# Point mutations in a minibinder against a flavin reductase family protein

An arginine in a loop, close to a strand bearing tyrosine and phenylalanine, marked the binding site on this flavin reductase family protein from Hyphomicrobiales. The starting design, a 65-residue minibinder with three helices, lay against this arginine and an adjacent patch rich in alanine and glycine. All structures and effects on binding were computed by structure prediction, not measured.

Target sequence: MPAASPALSSVPVAFDDAPLRAAMAEMPSAVTVITGWNTDGSPAGSTLSAVSSLSLDPPLMLACFHRDSRTLGALGVGRGFLIHVLAAGQDDLAAVFAGKGDKFAQVAWEKGLLGMPQLPGCQTVIACEVAAHLPGGDHVIVTGAVRDISHDAVRGVMLYHRRAFHALPQPREA

Starting binder sequence: SLYTPSDLERQKVVLRQLLKSAKSEDDLVDEVEYFLRYIGGGSSNPEILKEEVKEVVKYIEENLR

Predicted complex (target, then binder):
């Protein structure tokens, strides 16, 4: 039996996640919908706030999915996906993709950038190819190599803060 | 609880969508649990999540039906 401790003085902790979740709720974030193709050819998608820029060289985004997310199942390494940054006023779109119902039956969509399922009217669409899956505890960190961008700079955006959707006011100059 | 009435009121667009998608009372519980578990920041502790689901379902039943 090896003598070295497998964890460096780690203490088992029954971590109460409520304080962390309260702190995380105070961090404002974009509201996104991520879409791609399931292996059976049907469209997949989910509302997600755990999305960030990662790198400019090479150009990478990251998105964090719960490991049991069905949308994650569409995001194998090398697969295409879209990150939709939702515009102010797209609360209904965010709500549809936050549930488990017939999401794509409820909304307009078409094949768009990289041939992926694309939702109309968004402030920004970032088209990615999955570069890696990295471990993130109960989540998986997906990195996406940026391949294309569609951007409507005049639209305001949605924010996620205190577990609620908000609209960031449009710029004064339209 | 982390789901104050004020916070739930601000989420009512999502909560109405969950209610619309539900085919029964049991299905509403499942819709809310899905939302909290994967999207809405519910606890990773199963017993706490169950209580959070009850709080959200109660709000929906009292305010959105």
């Amino acid at each position: 039996m090896p003598a070295a401790s497998p964890a460096l003085s780690s203490v088992p902790v029954a971590f109460d996640d409520a304080p962390l979740r309260a702190a995380m709720a105070e961090m404002p974030s974009a509201v996104t919908v991520i879409t791609g193709w399931n292996t059976d050819g049907s469209p997949a998608g989910s509302t997600l706030s755990a999305v960030s820029s990662l790198s400019l060289d090479p150009p990478l985004m990251l998105a964090c999915f719960h490991r049991d997310s069905r949308t994650l199942g569409a995001l194998g390494v090398g697969r295409g996906f879209l990150i939709h940054v939702l515009a102010a006023g797209q609360d209904d779109l965010a709500a549809v993709f936050a549930g488990k119902g017939d999401k794509f039956a409820q909304v307009a969509w078409e094949k768009g950038l990289l041939g992926m399922p694309q939702l109309p009217g968004c402030q920004t669409v970032i088209a990615c190819e999955v570069a890696a899956h990295l471990p993130g505890g109960d989540h998986v960190i997906v990195t996406g190599a940026v391949r294309d961008i569609s951007h409507d700079a005049v639209r305001g955006v949605m924010l996620y803060h205190r577990r609620a959707f908000h609209a960031l006011p449009q710029p004064r100059e339209a | 609880s982390l789901y104050t009435p004020s916070d739930l009121e601000r989420q009512k667009v999502v909560l109405r969508q969950l209610l619309k998608s539900a085919k029964s009372e049991d299905d509403l519980v499942d819709e809310v649990e899905y939302f909290l578990r994967y999207i809405g920041g519910g606890s990773s502790n199963p017993e706490i999540l169950k209580e959070e689901v009850k709080e959200v379902v109660k709000y929906i039943e009292e305010n959105l039906r």

Each candidate carried one binder mutation and was compared with the parent sequence, the best design up to that point.

## L18H

The L18H mutant was classified as strongly affinity-reducing in the prediction. Binder L18, in helix 1, had only grazed target G99, and the mutant had no reliable bound pose. So slight a contact does not explain the loss, although polar histidine may have disturbed the binder's own packing.

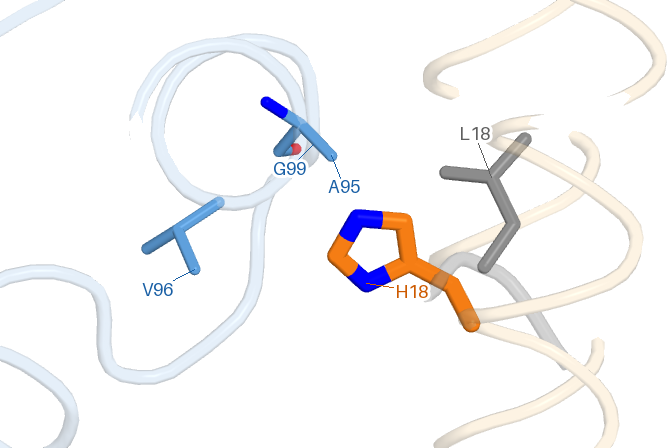
L18H laid onto the parent's pose near target A95, V96 and G99, with the old side chain gray, the new one orange and target residues blue. These views use one predicted model apiece and draw its polar contacts as dashes; some don't hold up in repeat predictions, and the text doesn't count them.

## V13A

Given V13A, the model expected diminished binding. Binder V13, in helix 1, had rested against target D91, whereas alanine just brushed target A95, suggesting that a methyl group was too short. A new salt bridge between binder D7 and target R163 did not compensate.

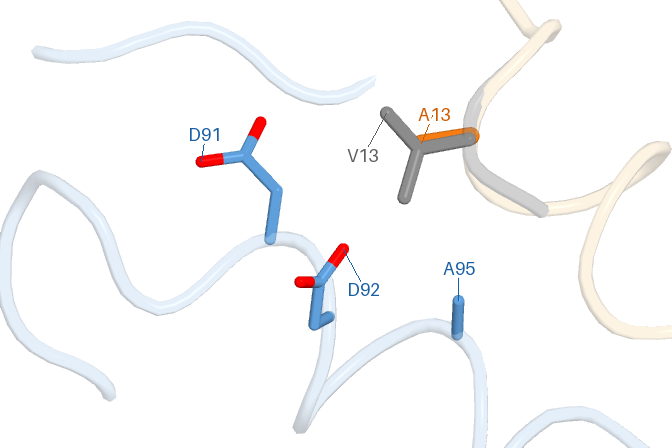
V13A beside target D91, D92 and A95.

## F35W

Carrying F35W, the binder formed a predicted interaction that roughly matched that of the parent sequence. Both rings at this helix 2 position packed against target A98, so the larger indole found no additional partner. The salt bridge from binder D7 to target R163 appeared again.

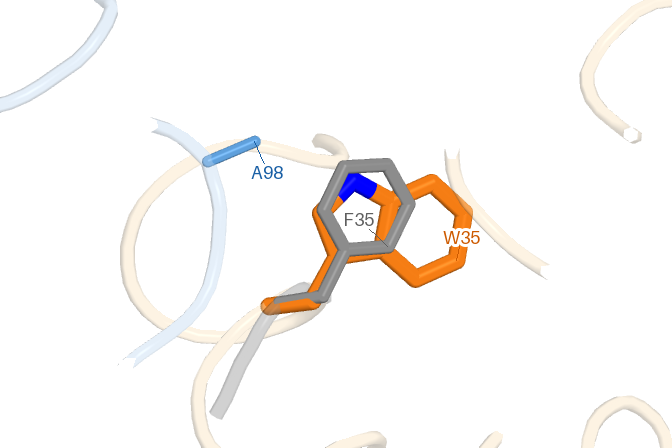
F35W beside target A98.

## Y3F

Y3F left predicted binding about equally good. Binder Y3, in the N-terminal loop, had packed against target R163, while phenylalanine only skimmed target R21 and R163. Binder L2 gained contact with target A22, and binder D7 paired with target R163. The hydroxyl appeared dispensable.

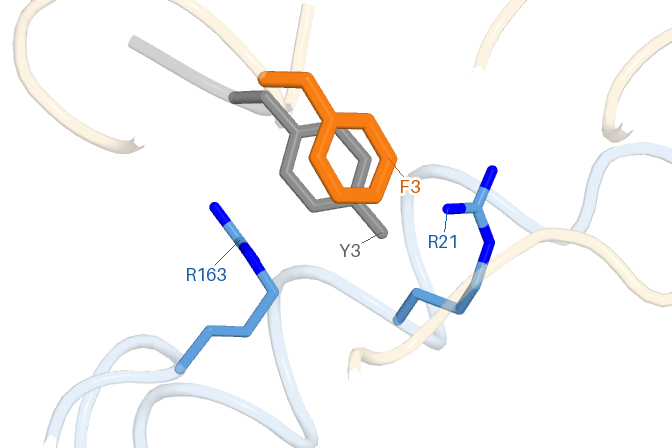
Y3F beside target R21 and R163.

## E52R

The binder with E52R was predicted to underperform the parent sequence by a wide margin. Binder E52, in helix 3, had formed a salt bridge with target R21, and the mutant could not be placed with confidence. Charge reversal probably turned that attraction into repulsion.

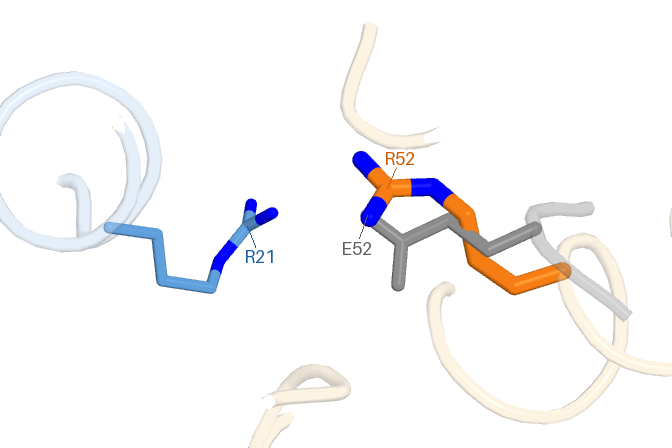
E52R with target R21.

## G42A

The G42A mutant was classed as affinity-reducing by the model. Both residues made marginal contact with target R21, so contacts did not explain the result. In this binder loop, G41, S43 and S44 hydrogen-bonded to target R21 or D17, and the flexibility of glycine may have helped position them.

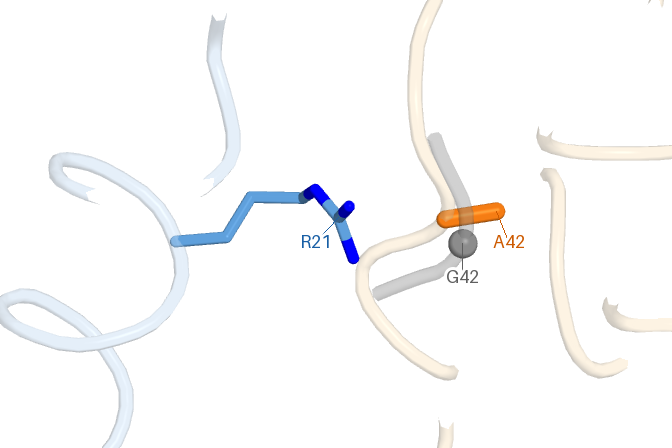
G42A beside target R21.

## Q11M

With Q11M, binding was expected to weaken. Binder Q11, in helix 1, had hydrogen-bonded to the backbone of target R163 and packed against both that residue and target A164. Methionine kept only the packing on R163. Its thioether is a poor substitute for a hydrogen-bonding amide, which may account for the decline.

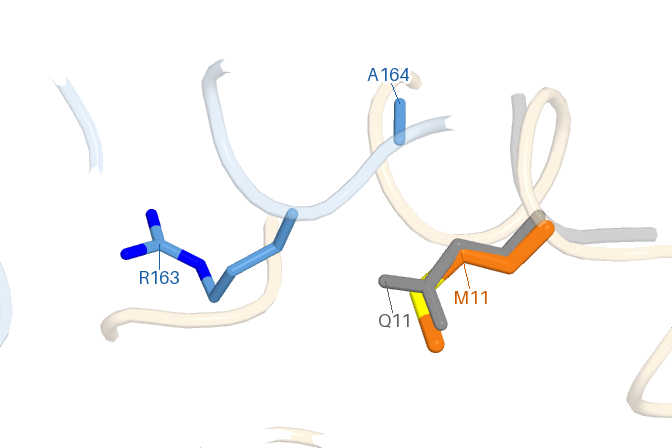
Q11M beside target R163 and A164.

## Q17F

Carrying Q17F, the binder formed a weaker modelled interaction than the parent sequence. Binder Q17, in helix 1, had lain against target A95 and V96 and hydrogen-bonded to target Q106. Phenylalanine kept the packing and added target D92, while binder D7 paired with target R163. The ring could not make the hydrogen bond, a loss that apparently outweighed these gains.

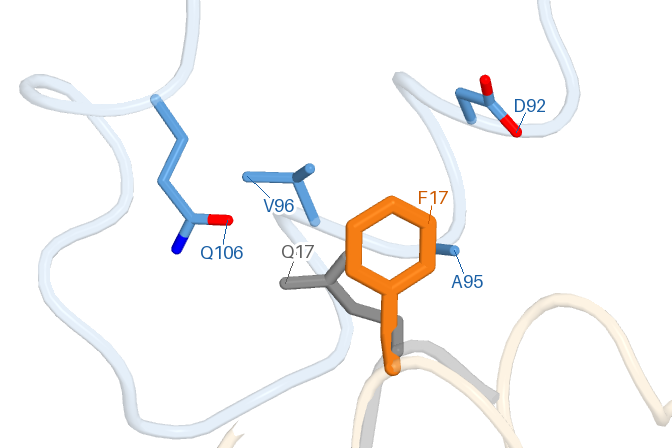
Q17F beside target D92, A95, V96 and Q106.

## L2Q

L2Q left predicted affinity essentially unchanged. Binder L2, in the N-terminal loop, had packed against target R21 and R163, with a backbone hydrogen bond to the latter. Glutamine touched these residues and target A18 only lightly, suggesting that the leucine's contacts contributed little.

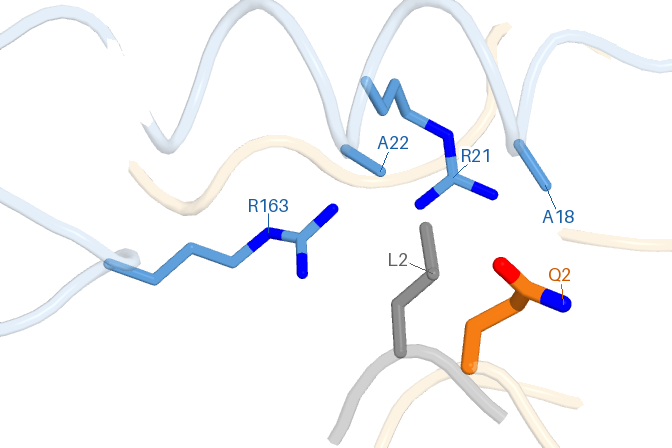
L2Q beside target A18, R21, A22 and R163.

## V13P

The binder with V13P fell short of the parent sequence in the prediction. Like alanine, proline lost the packing on target D91 and only brushed target A95. At target R163, binder D7 gained its salt bridge and binder L2 lost its packing. Both replacements suggested that valine's reach mattered, and proline may also have strained helix 1.

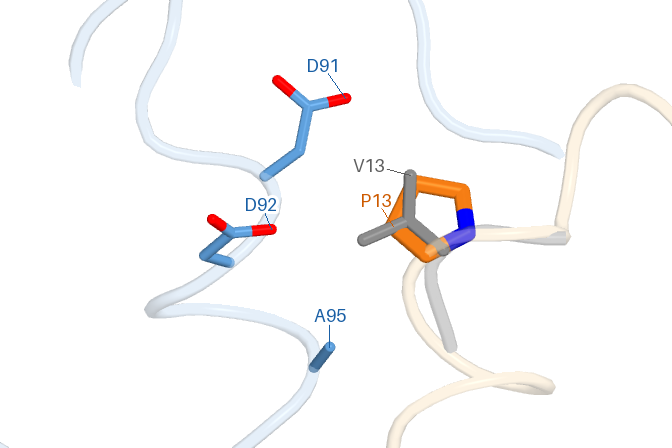
V13P beside target D91, D92 and A95.

## F35Y

The F35Y mutant was classified as affinity-enhancing in the prediction and became the parent sequence. Tyrosine packed against target A98, as phenylalanine had. At target R163, binder L2 lost its packing and binder D7 gained its salt bridge. That bridge had also accompanied neutral and unfavorable candidates, so the contacts did not clearly explain the gain.

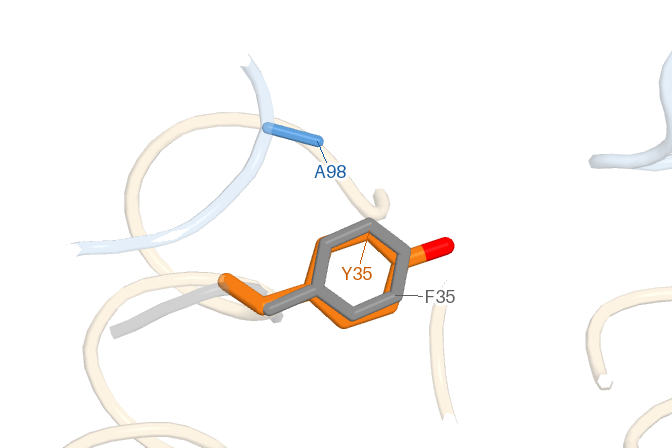
F35Y beside target A98.

## Q17M

Given Q17M, the model expected greatly diminished binding. Methionine preserved the packing on target A95 and V96 but, like phenylalanine, lost the hydrogen bond to target Q106. Binder E31 also lost a hydrogen bond to the backbone of target K100. Both substitutions suggested that this position needed a polar tip as well as packing.

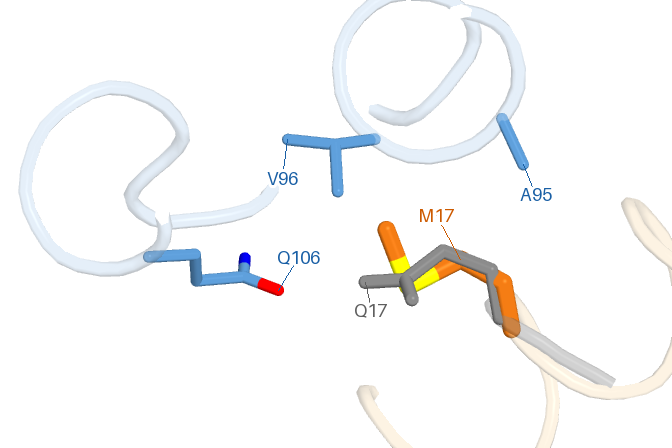
Q17M beside target A95, V96 and Q106.

## S21N

Carrying S21N, the binder formed a stronger predicted interaction, and the mutation joined F35Y in the parent sequence. Binder S21, in helix 1, had scarcely reached target Q106. Asparagine hydrogen-bonded to that residue and packed against target G101. Its longer side chain apparently spanned a gap that serine could not.

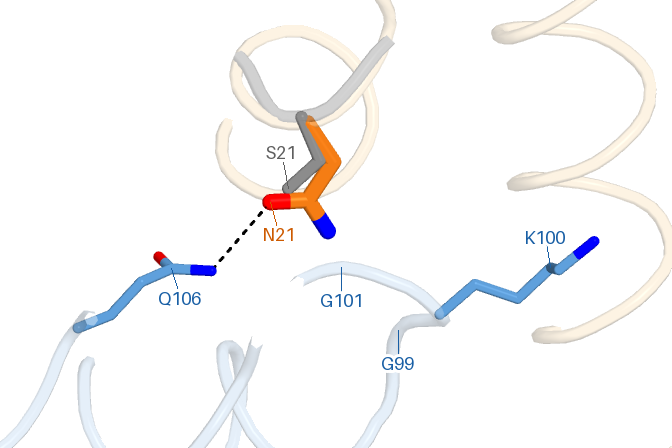
S21N beside target G99, K100, G101 and Q106.

## Y3F in the F35Y+S21N background

Y3F left predicted binding about as good as that of the parent sequence and was not retained. In this background, tyrosine and phenylalanine alike only skimmed target R21 and R163, consistent with a peripheral role for binder position 3.

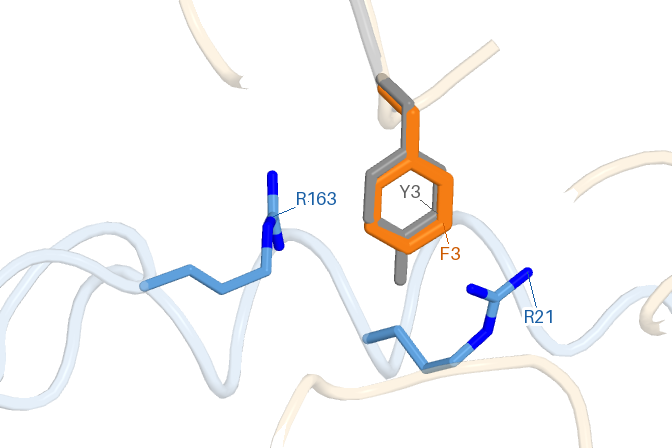
Y3F beside target R21 and R163.

## Y34M

The binder with Y34M was predicted to underperform the parent sequence. Both side chains at this helix 2 position packed against target G99 and K100, so the contact partners did not explain the difference. A flat, rigid ring may cover this loop better than a flexible chain.

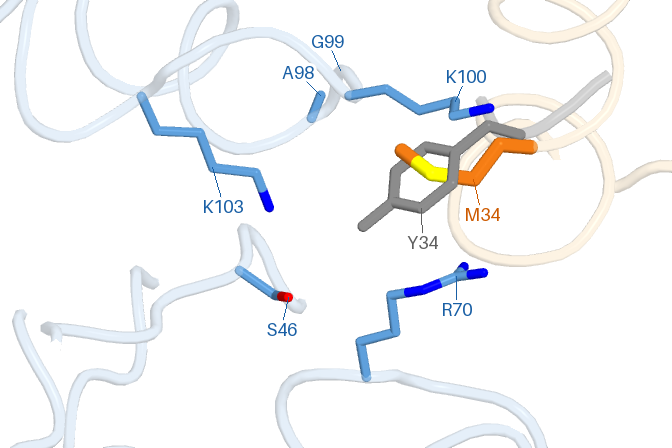
Y34M beside target S46, R70, A98, G99, K100 and K103.

## I39F

The I39F mutant was classed as affinity-enhancing by the model and became the parent sequence. Binder I39, in helix 2, had packed only against target A98, with a backbone hydrogen bond to target Y160. Phenylalanine gave up that bond but contacted target T47, L48, A98, Y160 and F165. The ring appeared to fill a largely hydrophobic pocket that isoleucine had left mostly empty.

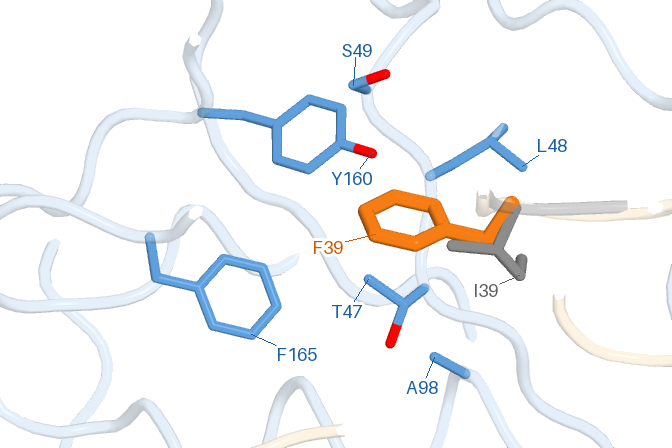
I39F beside target T47, L48, S49, A98, Y160 and F165.

## Y38W

With Y38W, weaker binding was expected. Tryptophan packed against target H66 and D68, just as tyrosine had at this helix 2 position. The contacts gave no clear cause, although the bulkier indole may have fitted this polar surface less well.

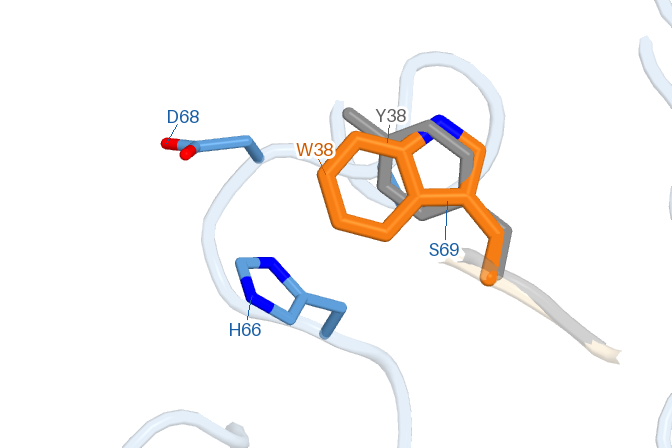
Y38W beside target H66, D68 and S69.

## L2P

Carrying L2P, the binder formed a modelled interaction comparable to that of the parent sequence. Proline lost the packing on target R21 but kept the backbone hydrogen bond to target R163. As with glutamine, the side chain at binder position 2 seemed to matter little.

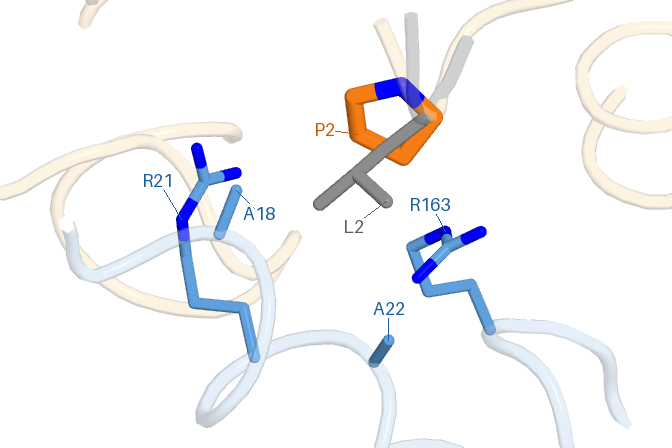
L2P beside target A18, R21, A22 and R163.

## Y35R

Y35R left the binder much weaker in the prediction. Arginine abandoned the packing on target A98 and hydrogen-bonded to the backbone of target R163, while binder F39 gained a backbone hydrogen bond to target Y160. All three aromatic residues at position 35 had covered A98, so losing that contact and bringing a positive charge near R163 were plausible causes.

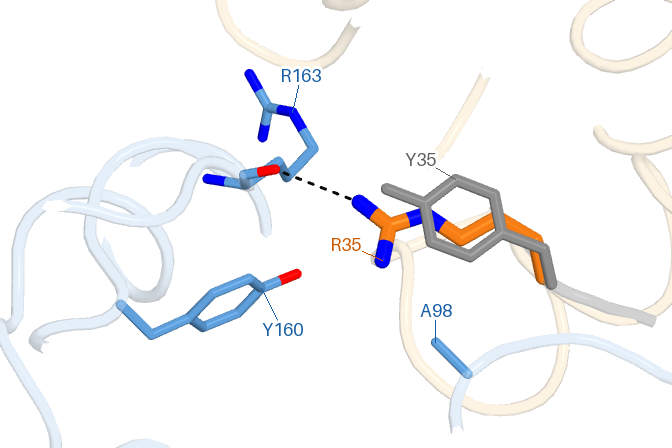
Y35R beside target A98, Y160 and R163.

## The resulting design

The best design was S21N+F35Y+I39F. It had a confidently modelled interface and was predicted to bind far better than the starting design.

Final binder sequence: SLYTPSDLERQKVVLRQLLKNAKSEDDLVDEVEYYLRYFGGGSSNPEILKEEVKEVVKYIEENLR

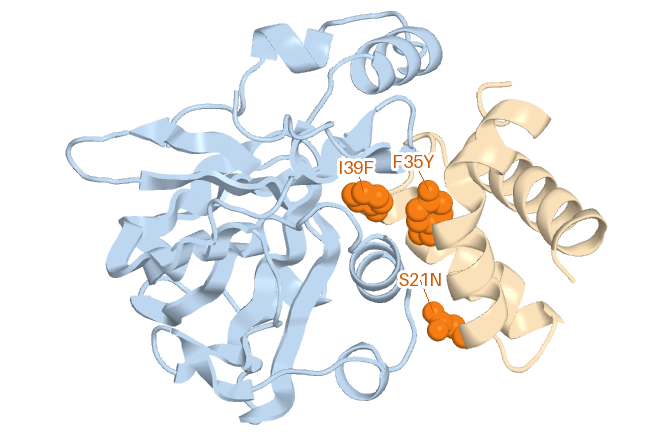
The final complex, with the target pale blue, the binder pale orange and the side chains that differ from the start as orange spheres.

## What the predictions favored

The predictions favored aromatic side chains along binder helix 2. Phenylalanine at position 39 occupied the pocket formed by target T47, L48, A98, Y160 and F165, and tyrosine was the preferred ring at position 35, over target A98. Tyrosine was also favored at binder position 34, where it hydrogen-bonded to target K103 in the final model, and at position 38. Tryptophan brought no benefit at either 35 or 38.

On helix 1, the predictions favored amides at binder Q17 and N21, both hydrogen-bonded to target Q106, and at binder Q11, beside target R163. Valine suited binder position 13, against target D91. Near target R21, the preferred binder residues were acidic E52 and flexible G42. Binder positions 2 and 3 tolerated every substitution tried.

The changes to avoid, according to the predictions, were arginine at binder positions 35 and 52, histidine in place of L18, nonpolar replacements for Q11 or Q17, and alanine or proline in place of V13.